Engineer: Which surface does this antibody Fv cover on its target, the bacterial hydrogenase maturation factor HypC?

Target: MCLAIPGQVLDIEGDDPLTRTGRVSFAGIVKRANLAYTPEARTGDYVLVHAGFALTVLDEQEALKTLAYLAEYEPEDLN

Starting design: VH: QITLKESGPTLVKPTQTLTLTCTFSGFSLSTPGLGVSWIRQPPGKALEWLASIWSGDVKVYNPSLKSRLTVTKDTSKNQVVLTMTNMDPVDTATYYCARDDGKGFDYWGQGTLVTVSS VL: DIQMTQSPSSLSTSVGDRVTITCRASQDIDKWLAWYQQKPGKAPKLLIYDATKLQSGVASRFSGSGSGTDFTFTISSLQPEDVATYFCQQDDDEPWTFGQGTKLEIK

Predicted starting complex, target first:
């Protein structure tokens, strides 16, 4: 499995809990994710996304620690 | 009533840095789920997205221009500021700021024409 | 970058006519497409979002359809105030990109 980068929910589109989607920022790269499996997710929350779905709402402090770690780590230092 | 307005210089010389301010009212970037974007339109050409900033200070930039762009906000003043370095005549365009609530760019400023010329 | 190609580039027709403008994305963008109207010297106005949803305050003669790569914007009965340039825009993947526009005029 690839390294899981926490994503921050920027905005949420749709009212139907089964189809609502969010735009999620992964360290400055924005992708859409379906929020059907995380009905508690709100704008500003951090989530883990797999296969286009947010699966887990993360603890904010843990997500921020992970993001700080990844910001210090340059992927190209490892081949 | 939601409004946005761009302000800044209308004439810039090549190599200079452009600083534009978007002042808005009727909403706040303290509200989760809202963002402000900068979009430009060269005369007679398509719109080009430049940068966005959301509540919570997440920033994204058009990769083709990222090295030249900085976006910041001052939530207490309802302002977003765009800085674009090393201006060139090809950067002549009308610059817009617009609100983004996840549905699209739903409110736009009137735009400001910035001419880059010797 | 996702390229958005509109057809036609310009169109001249009569009041009361049905107008159809198409937009093609260079890759599947699901439903994440918006349509804007821009009058000369003015900022764009959002008409349609999520390919088919009418923005609040927009006349019901405007509609959108499609998904994936092929999208259609329709004005069911052209009115004089609809003279403008119309743009599609994808907001699926950054950079968010716009079509080149379709200039609509009345004969």

Analyst: It covers a face made mostly of strands, where hydrophobic Leu10 and Val30 lie among acidic Asp11 and Glu13 and basic Arg23, Lys31 and Arg32. All structures and outcomes here are computed predictions, with nothing measured in a lab. Numbering runs sequentially along each chain. Binder residues are marked heavy or light, and unmarked ones are the target's.

Engineer: What happens with heavy G33Y/light D91T?

Analyst: The pair is predicted to bind more weakly. In an altered pose, heavy Tyr33 in CDR-H1 lies against Leu10, Ser25 and Val30. Light Thr91 in CDR-L3 loses the aspartate's salt bridge and backbone hydrogen bond to Arg32. Either mutation could be responsible.

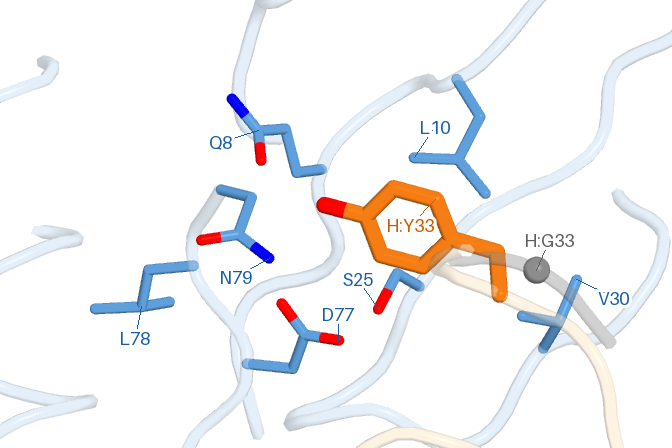
Heavy G33Y near target Leu10, Ser25 and Val30, with the old binder laid onto the new pose (old side chain gray, new orange, target blue). Only one of the repeated predictions is pictured each time, with dashes for its possible hydrogen bonds; the text follows the consensus of the predictions, so the two can differ.

Engineer: And light D50E/W96R?

Analyst: Predicted binding is far weaker, with no reliable pose. Light Asp50 in CDR-L2 originally sits by Glu13, and light Trp96 in CDR-L3 covers Val30. Glutamate preserves a likely repulsion, while arginine may suit that hydrophobic spot poorly.

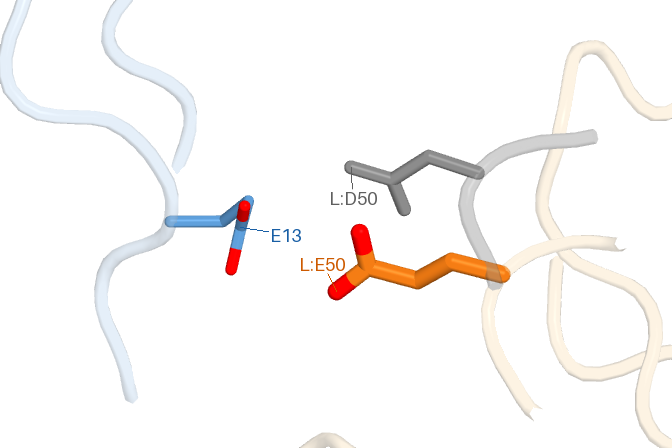
Light D50E beside target Glu13.

Engineer: What about heavy W54Q alone?

Analyst: It is predicted to bind far more weakly, and its placement is uncertain. The CDR-H2 tryptophan rests on Leu10 and hydrogen-bonds to Asp11. Glutamine can also form hydrogen bonds, but presumably cannot replace the broad ring.

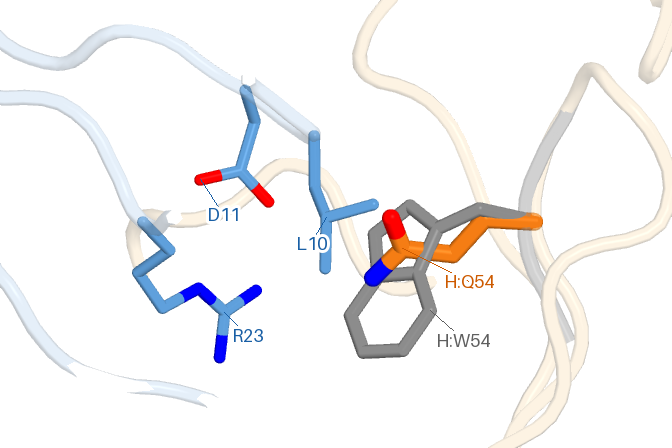
Heavy W54Q laid onto the earlier pose, near target Leu10, Asp11 and Arg23.

Engineer: How does heavy G33D/W54Y fare?

Analyst: Predicted binding is about the same, so the starting design stays. Heavy Tyr54 retains the Leu10 contact without the Asp11 bond. Heavy Asp33 meets Asp11 and hydrogen-bonds to Thr43, both of which glycine only grazes. Some light-chain packing on Glu13 and Thr21 disappears, so gains and losses may cancel.

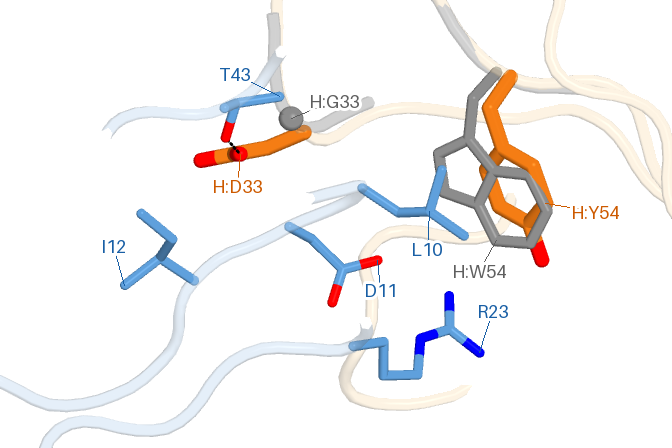
Heavy G33D/W54Y with target Leu10, Asp11 and Thr43.

Engineer: And heavy G33T/light Y49N?

Analyst: This variant is predicted to bind far more weakly and has no dependable pose. Heavy Gly33 hardly reaches the target, and light Tyr49, in the framework, only brushes Glu13, so the old contacts don't explain the drop.

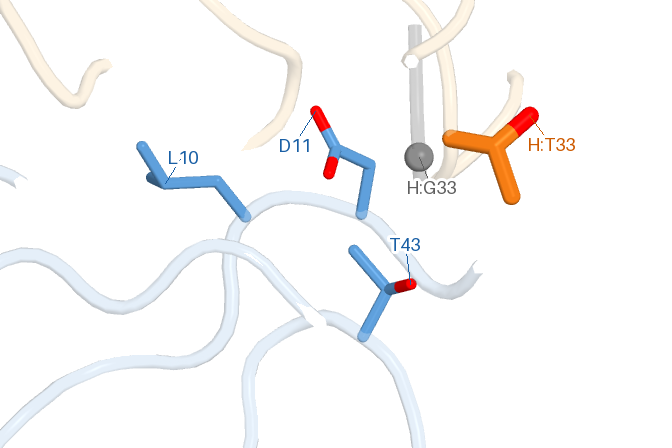
Heavy G33T near target Leu10, Asp11 and Thr43.

Engineer: What does heavy G33M do by itself?

Analyst: Much weaker binding is predicted, again without a trustworthy pose. Methionine may fit poorly beside polar Asp11 and Thr43, where glycine demands little room and aspartate can hydrogen-bond.

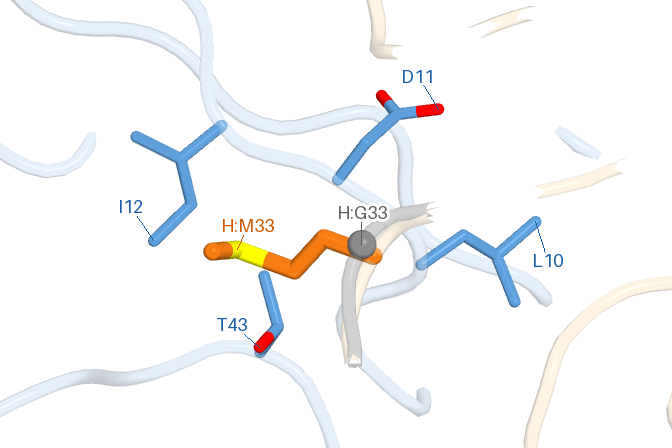
Heavy G33M laid onto the earlier pose, near target Leu10, Asp11 and Thr43.

Engineer: How about heavy D100S/light E94T?

Analyst: It is predicted to bind more tightly and becomes the best design so far. In CDR-H3, heavy Ser100 trades a salt bridge with Arg23 for a hydrogen bond and removes a negative charge near Asp11. In CDR-L3, light Thr94 keeps a hydrogen bond to Val30's backbone, adding packing and a bond between the two backbones. Either change could outweigh the packing lost at Glu13.

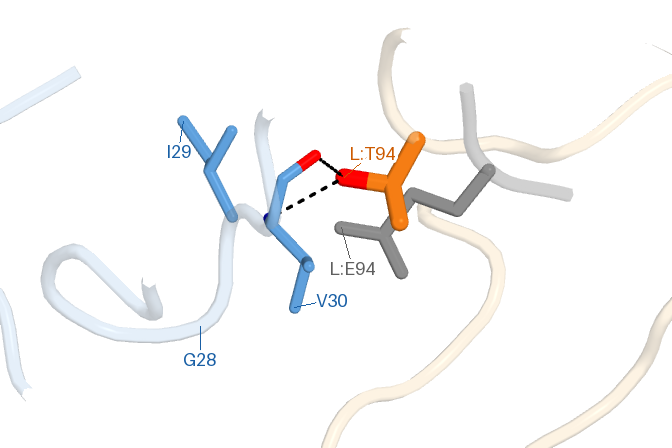
Light E94T with target Gly28, Ile29 and Val30.

Engineer: On that design, what does light D93I do?

Analyst: Predicted binding tightens, and the mutation is kept. In this design the CDR-L3 aspartate lies against Lys31, whereas isoleucine reaches both Ile29 and Lys31. A hydrophobic side chain plausibly suits Ile29 and the lysine's hydrocarbon stem. Heavy Trp54 also gains contact with Val30.

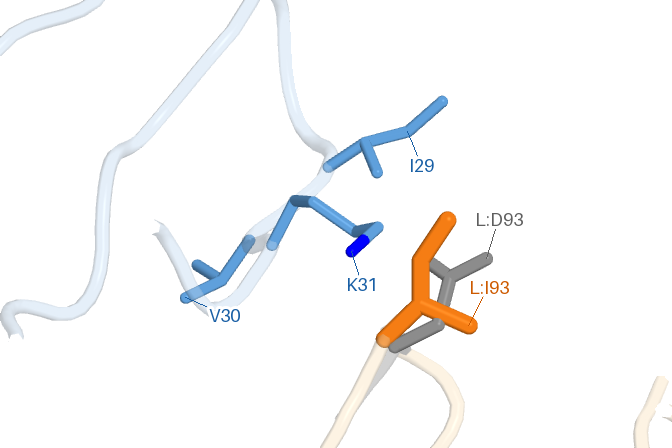
Light D93I with target Ile29, Val30 and Lys31.

Engineer: And heavy V60W/S100N?

Analyst: Together they are predicted to bind more weakly. Heavy Trp60 in CDR-H2 exchanges valine's Gly28 contact for Leu10, while heavy Trp54 loses Val30. Heavy Asn100 hydrogen-bonds to Arg23, which serine now only skims. The bulky ring may disturb its neighbours, but this step doesn't isolate it.

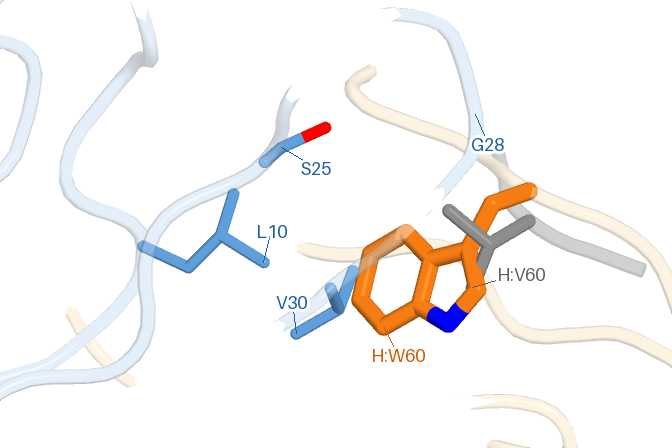
Heavy V60W among target Leu10, Ser25, Gly28 and Val30.

Engineer: What about light Y49G?

Analyst: Expected binding hardly changes, and tyrosine stays. Its ring leans on Glu13 in the best design so far, and glycine gives that up, suggesting the contact is dispensable.

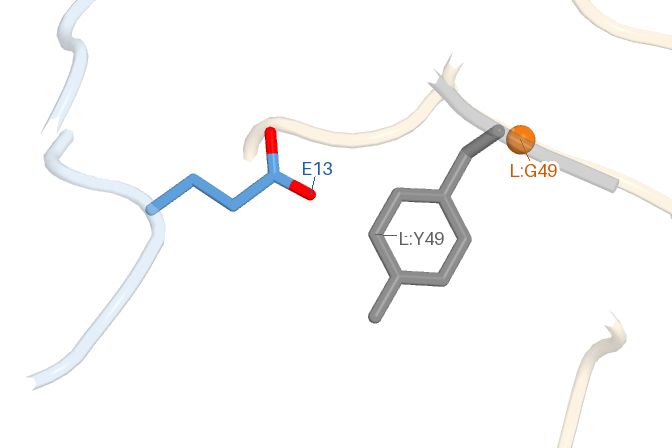
Light Y49G near target Glu13.

Engineer: What comes of heavy V60S?

Analyst: The design is predicted to bind more tightly, so serine is carried forward. Valine's packing against Gly28 and Val30 gives way to a hydrogen bond to Gly28's backbone, and that loop may prefer a small polar partner. Heavy Ser100 and light Asp91 also regain hydrogen bonds to Arg23 and Arg32, respectively.

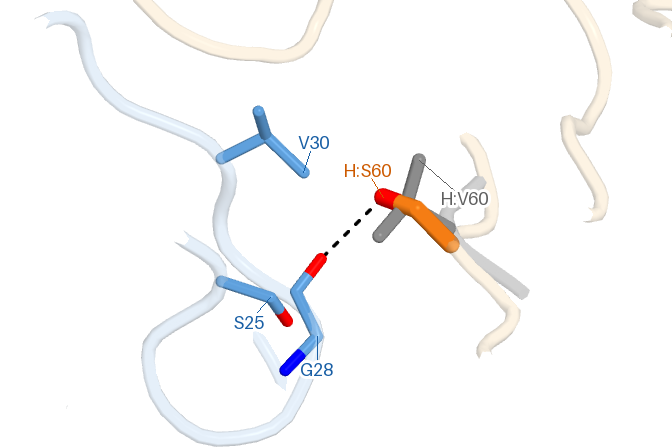
Heavy V60S with target Ser25, Gly28 and Val30.

Engineer: And light P95H?

Analyst: Weaker binding is predicted. Neither residue makes lasting contact with the target, so the cause seems indirect. Proline restricts the backbone and may hold CDR-L3 in shape. Elsewhere, heavy Ser100 loses Arg23 and heavy Lys103 loses Glu13.

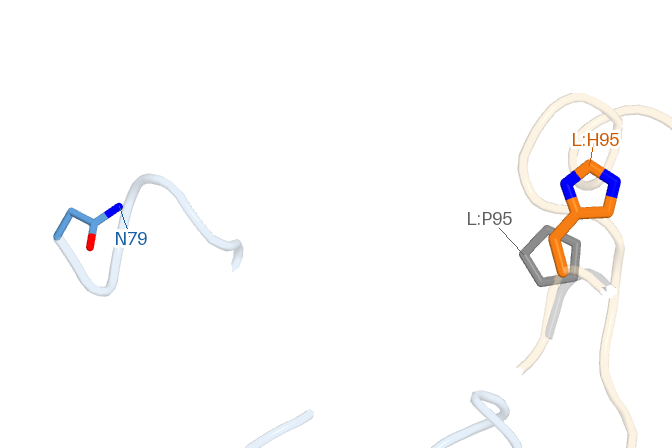
Light P95H with target Asn79.

Engineer: How does heavy G33Y/light D91I compare?

Analyst: It is predicted to bind far more weakly. Light Asp91 forms salt bridges with both Arg23 and Arg32, while isoleucine merely grazes Arg32. Losing that charge pairing is a likely cost, although heavy Tyr33, now against Asp11, may contribute.

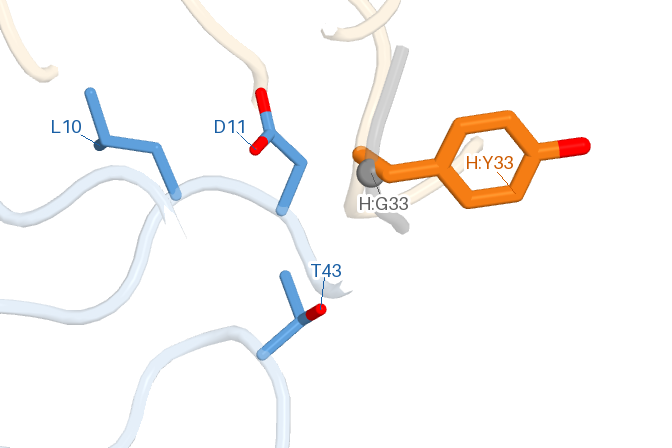
Heavy G33Y near target Leu10, Asp11 and Thr43.

Engineer: What about light W32E/T94E?

Analyst: Modelled binding is far weaker, and no convincing pose emerges. The pair removes light Trp32 in CDR-L1, which covers Thr21 and Arg32, and light Thr94 beside Val30. The starting design holds a pose with light Glu94, which casts suspicion on the missing ring.

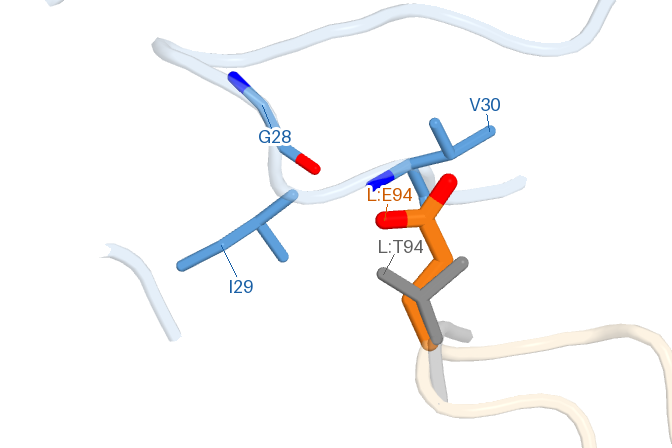
Light T94E laid onto the earlier pose, beside target Gly28, Ile29 and Val30.

Engineer: And light D92E?

Analyst: It is predicted to bind about as tightly and isn't adopted. Both acids at this CDR-L3 position form a salt bridge with Lys31 and bond backbone to backbone with Arg32, so length seems to matter little.

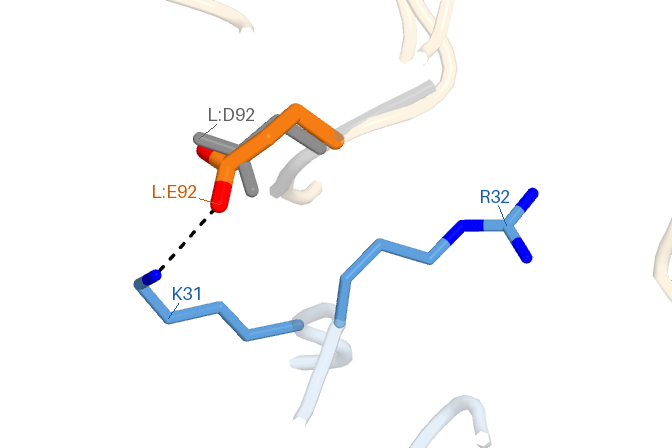
Light D92E with target Lys31 and Arg32.

Engineer: What does heavy G102Q/light P95N do?

Analyst: That variant is predicted to bind more weakly. Heavy Gln102 in CDR-H3 keeps glycine's backbone bond to Arg32 and adds contacts with Asp11 and Glu13, but heavy Ser100 and light Trp96 lose Arg23. Light Asn95 makes no stable contact. Losing proline may again unsettle the loop, though the two effects aren't separated.

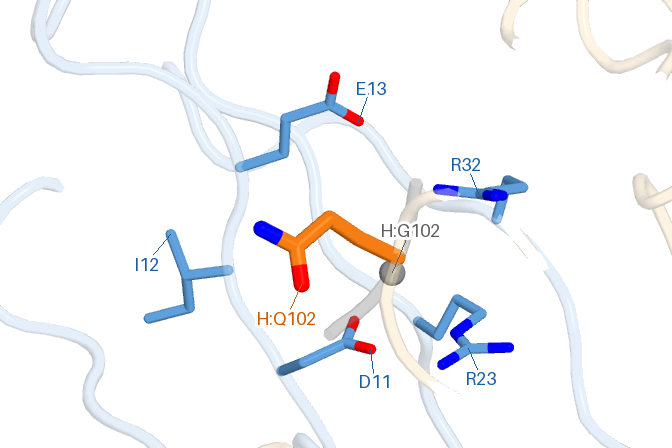
Heavy G102Q among target Asp11, Glu13, Arg23 and Arg32.

Engineer: How about heavy G33E/G102H?

Analyst: Predicted binding is essentially level, so both glycines stay. Heavy Glu33 adds hydrogen bonds to Thr43 and Ile12's backbone, and heavy His102 adds one to Glu13. Contacts lost by heavy Pro32, heavy Ser100 and heavy Lys103 may offset them.

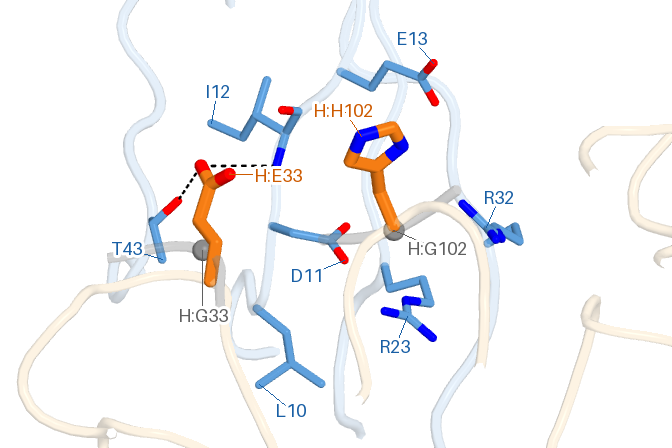
Heavy G33E/G102H with target Asp11, Ile12, Glu13, Arg32 and Thr43.

Engineer: And heavy D101E/light D50A?

Analyst: Little change in binding is predicted, and neither is kept. Heavy Glu101 in CDR-H3 makes a backbone hydrogen bond to Arg23, where aspartate only brushes Asp11. Light Ala50 removes a negative charge near Glu13. Meanwhile, heavy Ser100 and heavy Lys103 lose their contacts, perhaps balancing any benefit.

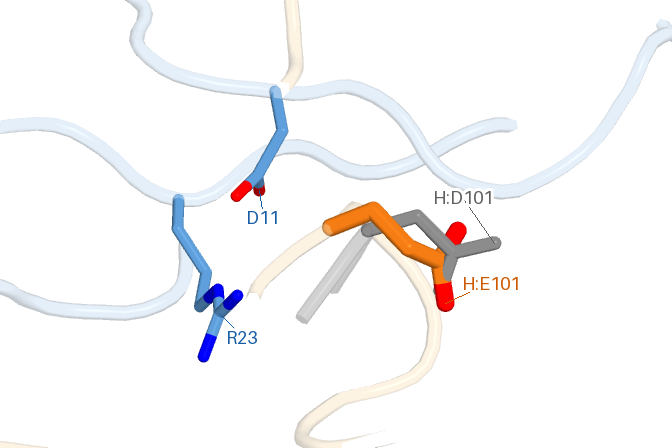
Heavy D101E near target Asp11 and Arg23.

Engineer: Which design is best overall?

Analyst: The one carrying heavy V60S/D100S and light D93I/E94T. It is predicted to bind far more tightly than the start, with a confidently modelled interface.

Its sequence: VH: QITLKESGPTLVKPTQTLTLTCTFSGFSLSTPGLGVSWIRQPPGKALEWLASIWSGDVKSYNPSLKSRLTVTKDTSKNQVVLTMTNMDPVDTATYYCARSDGKGFDYWGQGTLVTVSS VL: DIQMTQSPSSLSTSVGDRVTITCRASQDIDKWLAWYQQKPGKAPKLLIYDATKLQSGVASRFSGSGSGTDFTFTISSLQPEDVATYFCQQDDITPWTFGQGTKLEIK

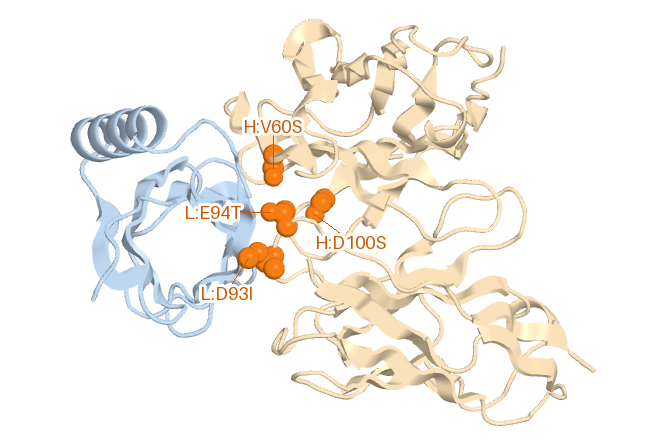
The whole final complex, with the target pale blue, the binder pale orange and side chains that differ from the start as orange spheres.

Engineer: So what does this target want from a binder?

Analyst: The predictions favor aromatic rings across the strands: heavy Trp54 on Leu10 and Val30, light Trp32 on Thr21 and Arg32, and light Trp96 on Arg23 and Val30. The basic residues appear to want acids, with light Asp91 facing both arginines and either acid at light 92 facing Lys31. The evidence for light 32, 91 and 96 comes only from paired mutations.

They also favor hydrophobic isoleucine at light 93, against Ile29, and small hydroxyl side chains nearby. These are heavy Ser60 at Gly28 and, judged together, light Thr94 at Val30 and heavy Ser100 at Arg23.

They argue against replacing the rings with polar or charged residues, putting a neutral residue at light 91, or giving up light Pro95. At heavy 33, glycine suffices and acids are tolerated in the pairs tried, while methionine and the pairs containing tyrosine or threonine are predicted to bind more weakly.